The site on this Ig-like domain-containing protein from Microbacterium poses an awkward chemical problem. Its strands carry many small side chains, such as alanine and threonine, with acidic residues around them, so a binder must bury a modest nonpolar surface while satisfying the nearby charges and backbone groups. Every structure and binding effect here is a prediction and may be mistaken.

Target: MLRALDPAESPASDAYRVPWHVDRDDPAHPLIVNESPDALTYVRIHVADGDHAPDRESWGRMGPGESRELCLCGCDLDDTTVTITWFRADGELEWAWAFVL

Starting nanobody: EVQLVESGGGLVQAGDSLRLSCTASGRNAGKGFVAWFRQAPGKEREFVSVILLLIGRTDYADSVRGRFSISADSAKNTVYLQMNSLKPEDTAVYYCAVVLDLAWYYASEAGRYTHWGQGTQVTVSS

Here is the predicted structure of the unmutated complex.
């Protein structure tokens, strides 16, 4: 990240950790958990499956420990990527994490 | 696995423009983070620009902001770097790189990228 960040967000010794855990016990229905101690806001899920137009879901606010199931039924999981975007409660920066299943 | 081919490098004069292309093929082509890095002789590889393809978010190194523009053509699985107002200090080998699993926070860190192109030389004479 080349944008200037305040020291609490990006010190070299305290790298920002993604707040999400993805439970892949059933990869077609992964459970996405906010494992941080903070509520995360304006949470959005973006799914790209092969060459289909991306889908987007809005999950809103997710408190500490809260989980939601994402249905990837009918997706080719080997050719699917997911991006989560969110805000921290005290920030104006939209964070993003892309992952595969 | 994804494979990347850069093209579009060359010798130009200061003030000229040049467009680089990075075309992806194979499984997961056209997905994830695609970034440009550059390396001048005797220098460390440095971040230039990145796009997160699914959401279209971009970022730039301060040294190129306002002069360079990154974009994508999803139909061709190709990412472009439009380089305007070129300076001799932009002379370097330019590489594209991709990673599928990454937090945006780390988008400028070369060590996070899993697949790299072979590079294309850009030389800017005064």

Numbering runs sequentially along each chain, without an antibody scheme. Initially, the nanobody's CDR1 reaches target Asp79, CDR2 covers target His46 to Ala48, and CDR3 pairs its backbone with target Ala96 and Ala98. Mutations are always in the nanobody, and each variant is compared with the template, the best design so far.

## Positions 55, 101 and 105

With leucine in place of Ile55, glutamate in place of Asp101 and aspartate in place of Tyr105, the variant ranks far lower. No reliable complex emerges. In the template, these residues respectively touch target His46 and Thr83, hydrogen-bond to target Trp97, and lie against target Tyr16 and Trp95. Losing that last, aromatic contact may hurt, but the three effects cannot be separated.

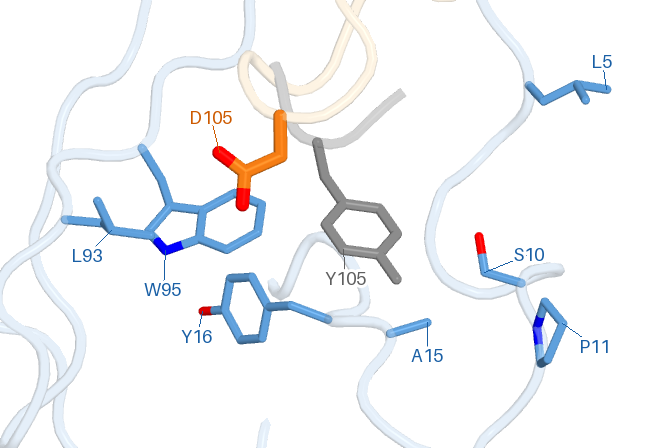
Aspartate in place of Tyr105 near target Tyr16 and Trp95, with the old side chain gray, the new one orange and the target blue. These views use one predicted model apiece and draw its polar contacts as dashes; the text goes by what most predictions agree on, which may be fewer bonds.

## Positions 27, 54 and 106

Glycine in place of Arg27, histidine in place of Leu54 and valine in place of Tyr106 decrease predicted affinity sharply. The model cannot place this variant with confidence. Arg27 and Tyr106 only graze the target, whereas Leu54 sits against target His46, Val47, Ala48 and Pro54, making the polar histidine a plausible but unproven culprit.

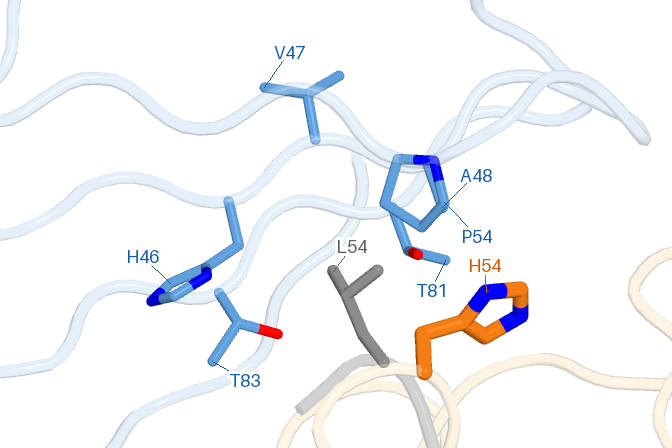
Histidine in place of Leu54, laid onto the template's pose, near target His46, Ala48 and Pro54.

## Position 52

Tyrosine in place of Leu52 makes the nanobody far less likely to bind, by the model. The leucine just brushes target Thr83, Ala96 and Ala98, yet its replacement leaves no dependable pose. Probably there is no room for the ring.

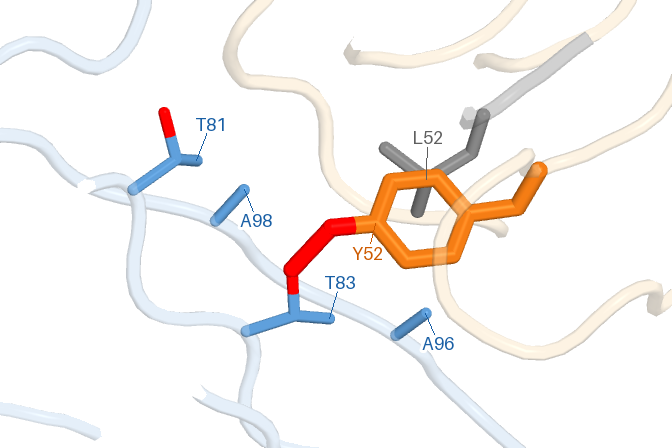
Tyrosine in place of Leu52, with target Thr83, Ala96 and Ala98.

## Position 105

Lysine in place of Tyr105 ranks far lower. The binding mode again becomes uncertain. With charges of both signs now tried here, the likely reading is that target Tyr16 and Trp95 prefer a flat ring as their neighbor.

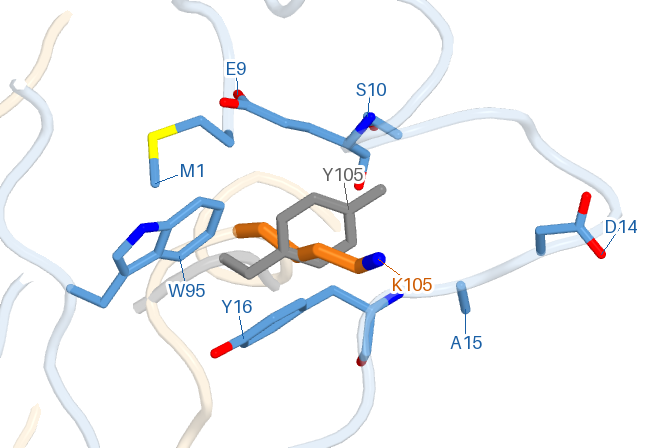
Lysine in place of Tyr105, overlaid on the template's pose, near target Tyr16 and Trp95.

## Positions 59 and 108

With tryptophan in place of Asp59 and tyrosine in place of Ser108, predicted affinity increases, and this becomes the template. Asp59 had no stable partner, but the tryptophan covers target Asp6, Pro7 and Ala8. Position 108 trades target Met1 for Pro7, which the nanobody's Trp104 now also touches. Aromatic rings stack well on proline, which may explain the pair's joint gain.

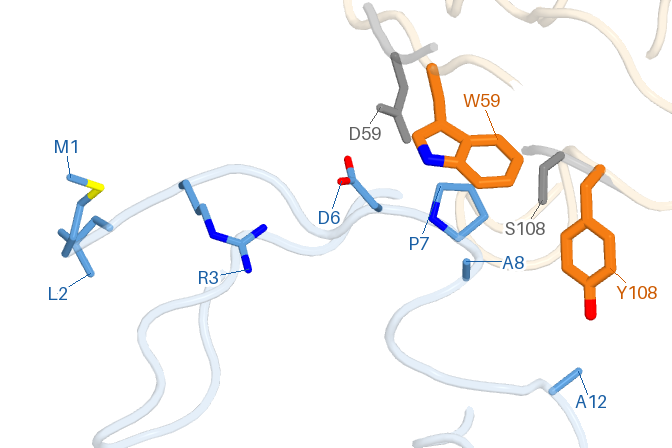
Tryptophan in place of Asp59 and tyrosine in place of Ser108, around target Asp6, Pro7 and Ala8.

## Position 57

Tryptophan in place of Arg57 ranks higher and is carried forward. It gives up a salt bridge and a hydrogen bond to target Glu94, but spreads across target Ala4, Thr85 and Glu94 to Ala96. The broader packing seems to outweigh the lost ion pair.

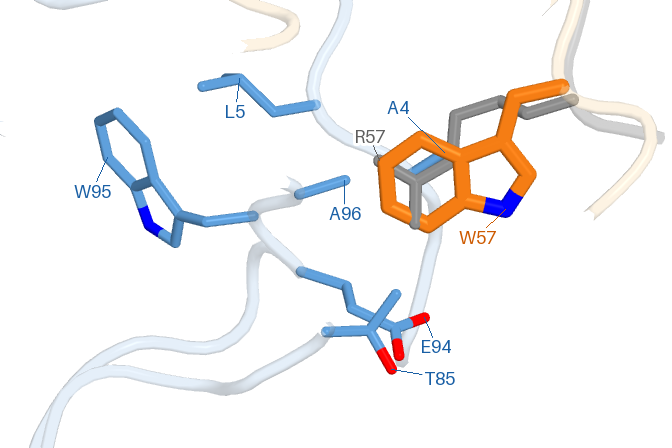
Tryptophan in place of Arg57, with target Thr85, Glu94 and Trp95.

## Position 102

Glycine in place of Leu102 increases predicted affinity and joins the template. The backbone hydrogen bond to target Ala98 survives, while the nanobody's Asp101 loses its bond to target Trp97. The contacts do not explain the gain, though glycine may ease strain in the loop.

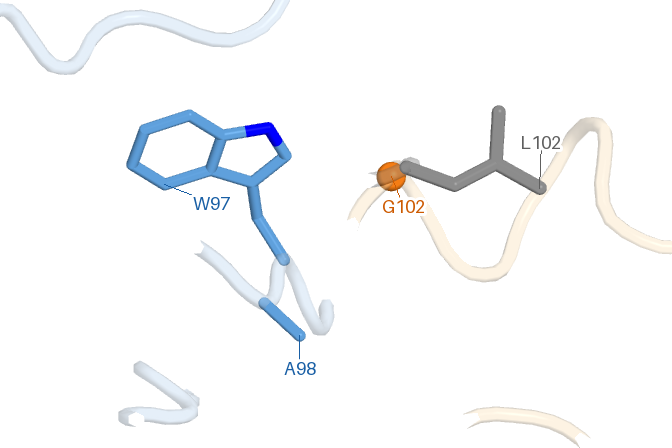
Glycine in place of Leu102, beside target Trp97 and Ala98.

## Positions 59 and 103

Tyrosine in place of Trp59, together with threonine in place of Ala103, ranks lower. Where alanine made little contact, threonine hydrogen-bonds to the backbone of target Ala96. The smaller ring at 59, however, keeps only target Leu5, losing Asp6 and Pro7, and the nanobody's Arg65 loses its salt bridge to that aspartate. Poorer coverage of this loop may be the cost.

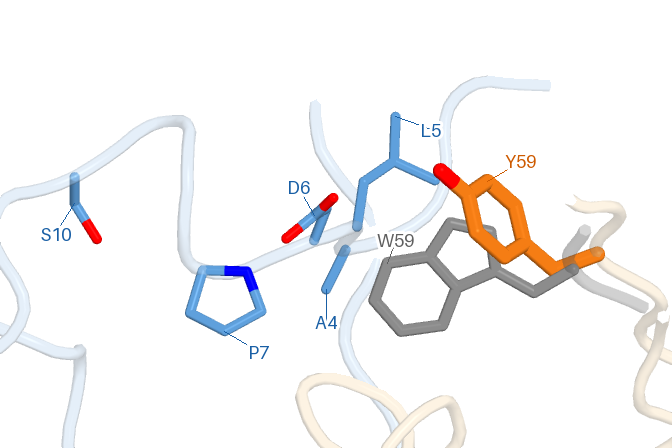
Tyrosine in place of Trp59, near target Leu5, Asp6 and Pro7.

## Position 27

Lysine in place of Arg27 leaves predicted affinity about the same, so the template stays. The salt bridge moves from target Asp78 to Asp76, suggesting that either cation serves beside this acidic patch.

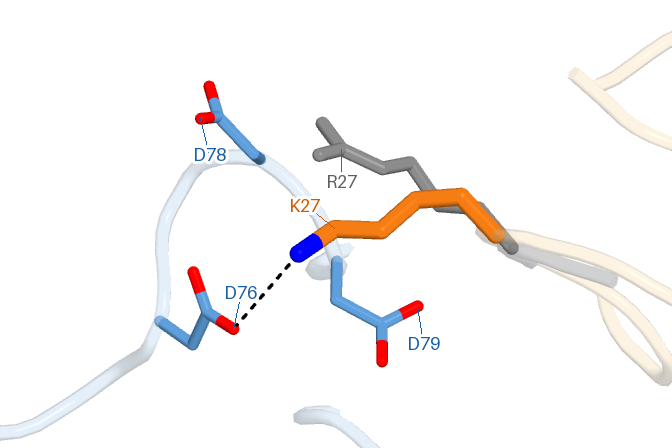
Lysine in place of Arg27, with target Asp76, Asp78 and Asp79.

## Positions 31 and 101

A variant with arginine in place of Lys31 and valine in place of Asp101 is less likely to bind, by the model. Arginine keeps the salt bridge to target Asp79 and adds hydrogen bonds to the target backbone, while valine touches target Val100 as well as Phe99. The nanobody's Asn28, however, loses its bonds to target Asp78 and Asp79, perhaps outweighing those additions.

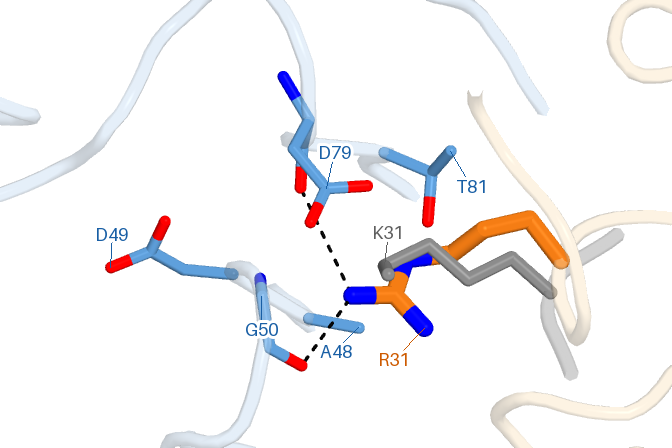
Arginine in place of Lys31, near target Gly50, Asp79 and Thr81.

## Positions 33, 57 and 105

With isoleucine in place of Phe33, arginine in place of Trp57 and histidine in place of Tyr105, the variant ranks higher and becomes the template. The pose shifts. Isoleucine makes less contact with target Ala98, and the restored arginine regains its salt bridge to target Glu94. Histidine covers less than tyrosine did, but keeps a ring against target Trp95 and a hydrogen bond to the backbone of target Tyr16. Elsewhere, the nanobody's Leu52 settles onto target Thr83 and its Lys31 reaches target Val100. The smaller side chains may allow a better overall fit, but no single mutation can take the credit.

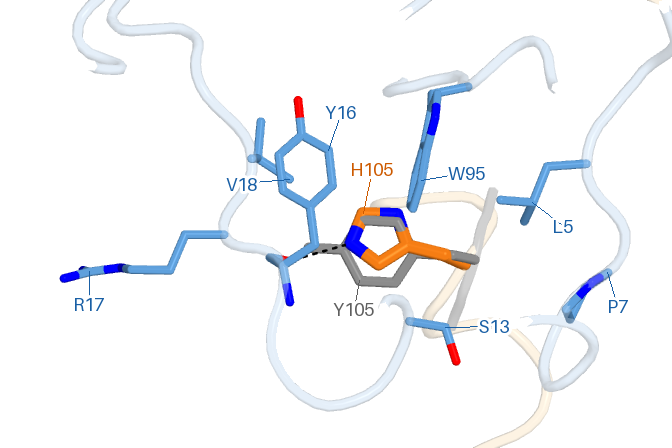
Histidine in place of Tyr105, with target Ser13, Tyr16 and Trp95.

## Position 106

Arginine in place of Tyr106 ranks about level and is not kept. Both lie against target Asp14, and the hydrogen bond moves from the backbone of target Tyr16 to that of Asp14. No salt bridge forms, which may be why the charge brings nothing.

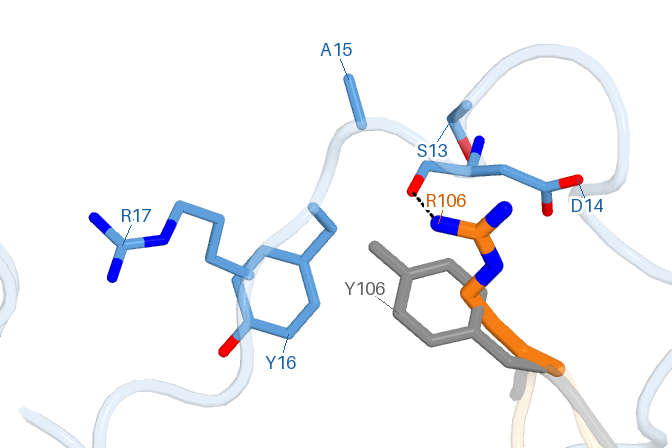
Arginine in place of Tyr106, near target Asp14 and Tyr16.

## Positions 102 and 103

Predicted affinity decreases greatly with asparagine in place of Gly102 and leucine in place of Ala103. No convincing pose remains. The template's backbone runs close to the target strand here, bonding to Ala98, so added bulk could disrupt the pairing. Position 102 previously accommodated leucine, which casts some suspicion on 103.

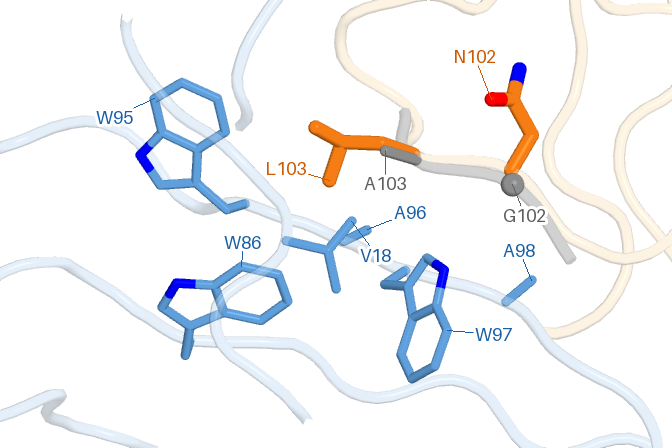
Asparagine in place of Gly102 and leucine in place of Ala103, beside target Ala96, Trp97 and Ala98.

## Position 54

Phenylalanine in place of Leu54 ranks lower. It retains target Ala48, Pro54, Thr81 and Thr83 but loses His46, Val47 and Val82. A branched aliphatic side chain apparently fits this patch better than a rigid ring.

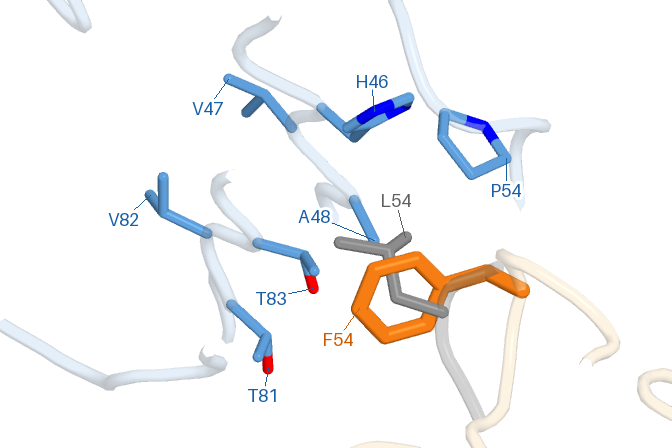
Phenylalanine in place of Leu54, with target His46, Ala48, Pro54 and Thr83.

## Positions 57 and 106

Lysine in place of Arg57 and asparagine in place of Tyr106 decrease predicted affinity. Lysine preserves the salt bridge to target Glu94, but neither the bond to its backbone nor the contact with target Ala4. Asparagine finds no lasting partner, and the pose shifts, separating the nanobody's Trp104 from target Leu5. Charge alone may be insufficient at 57, though either mutation could be responsible.

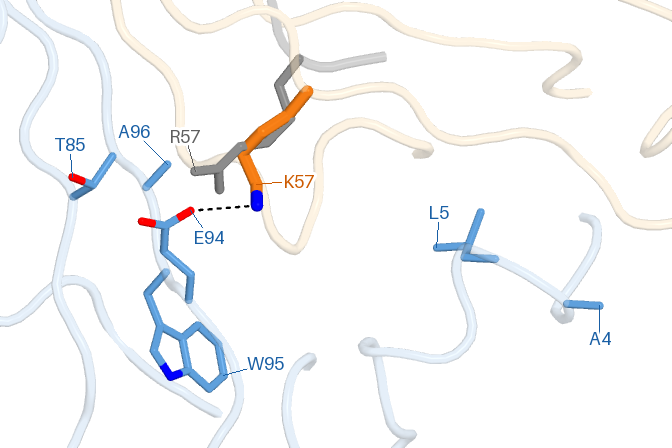
Lysine in place of Arg57, near target Ala4 and Glu94.

## Positions 105 and 108

With tyrosine in place of His105 and asparagine in place of Tyr108, binding is less likely, by the model. The returning tyrosine packs against target Tyr16, Trp86 and Trp95. Asparagine still touches target Pro7 but loses Ala8 and the hydrogen bond to Asp14. Losing the ring at 108 is a plausible cause, though it is not tested alone.

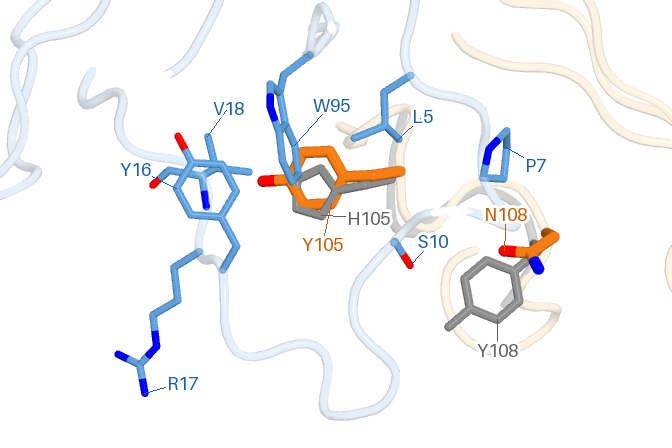
Tyrosine in place of His105 and asparagine in place of Tyr108, with target Pro7, Tyr16 and Trp95.

## Position 106 again

Glycine in place of Tyr106 ranks about the same, leaving the template unchanged. Contacts with target Asp14 and Tyr16 give way to a backbone hydrogen bond with target Pro7, so this side chain appears dispensable.

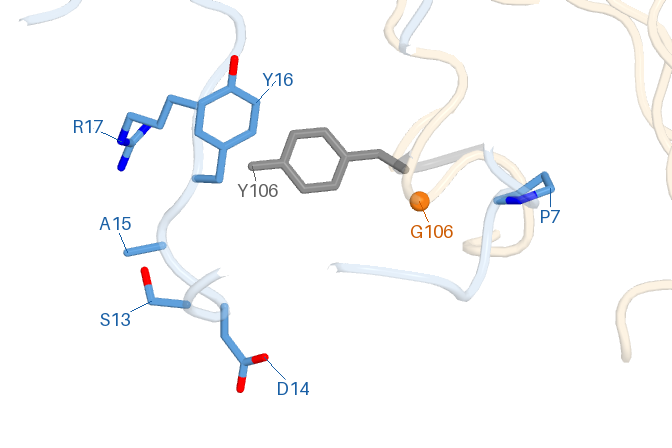
Glycine in place of Tyr106, near target Pro7, Asp14 and Tyr16.

## What the target wants

The best design carries Ile33, Trp59, Gly102, His105 and Tyr108, with Arg57 restored. It ranks far higher than the start, and its interface is confidently predicted.

Final nanobody: EVQLVESGGGLVQAGDSLRLSCTASGRNAGKGIVAWFRQAPGKEREFVSVILLLIGRTWYADSVRGRFSISADSAKNTVYLQMNSLKPEDTAVYYCAVVLDGAWHYAYEAGRYTHWGQGTQVTVSS

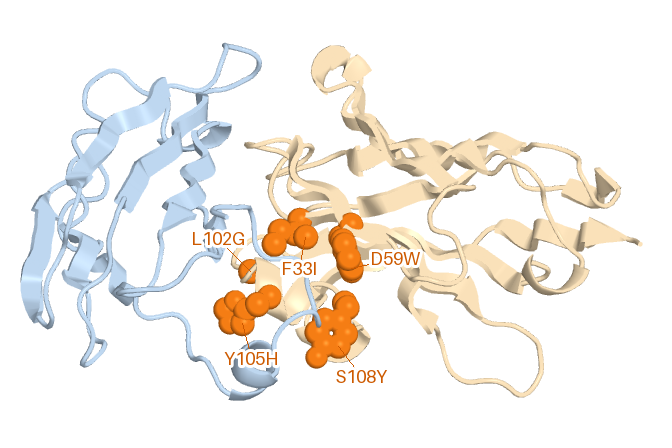
The final complex, with the target pale blue, the nanobody pale orange and side chains that differ from the start as orange spheres.

The predictions favor aliphatic residues at nanobody positions 52, 54 and 55, on the strands around target His46 and Thr83. They favor glycine at 102 and a small residue at 103, where CDR3 pairs with the backbone of target Ala96 and Ala98. Large aromatics at 59, 104 and 108 surround target Pro7, and a ring at 105 meets target Trp95. Lys31 suits the acidic edge at target Asp78 and Asp79, while arginine or tryptophan serves at 57 beside target Glu94. Positions 27 and 106 tolerate some change. The predictions argue against rings at 52 or 54, a charged chain at 105 and added bulk across 102 and 103.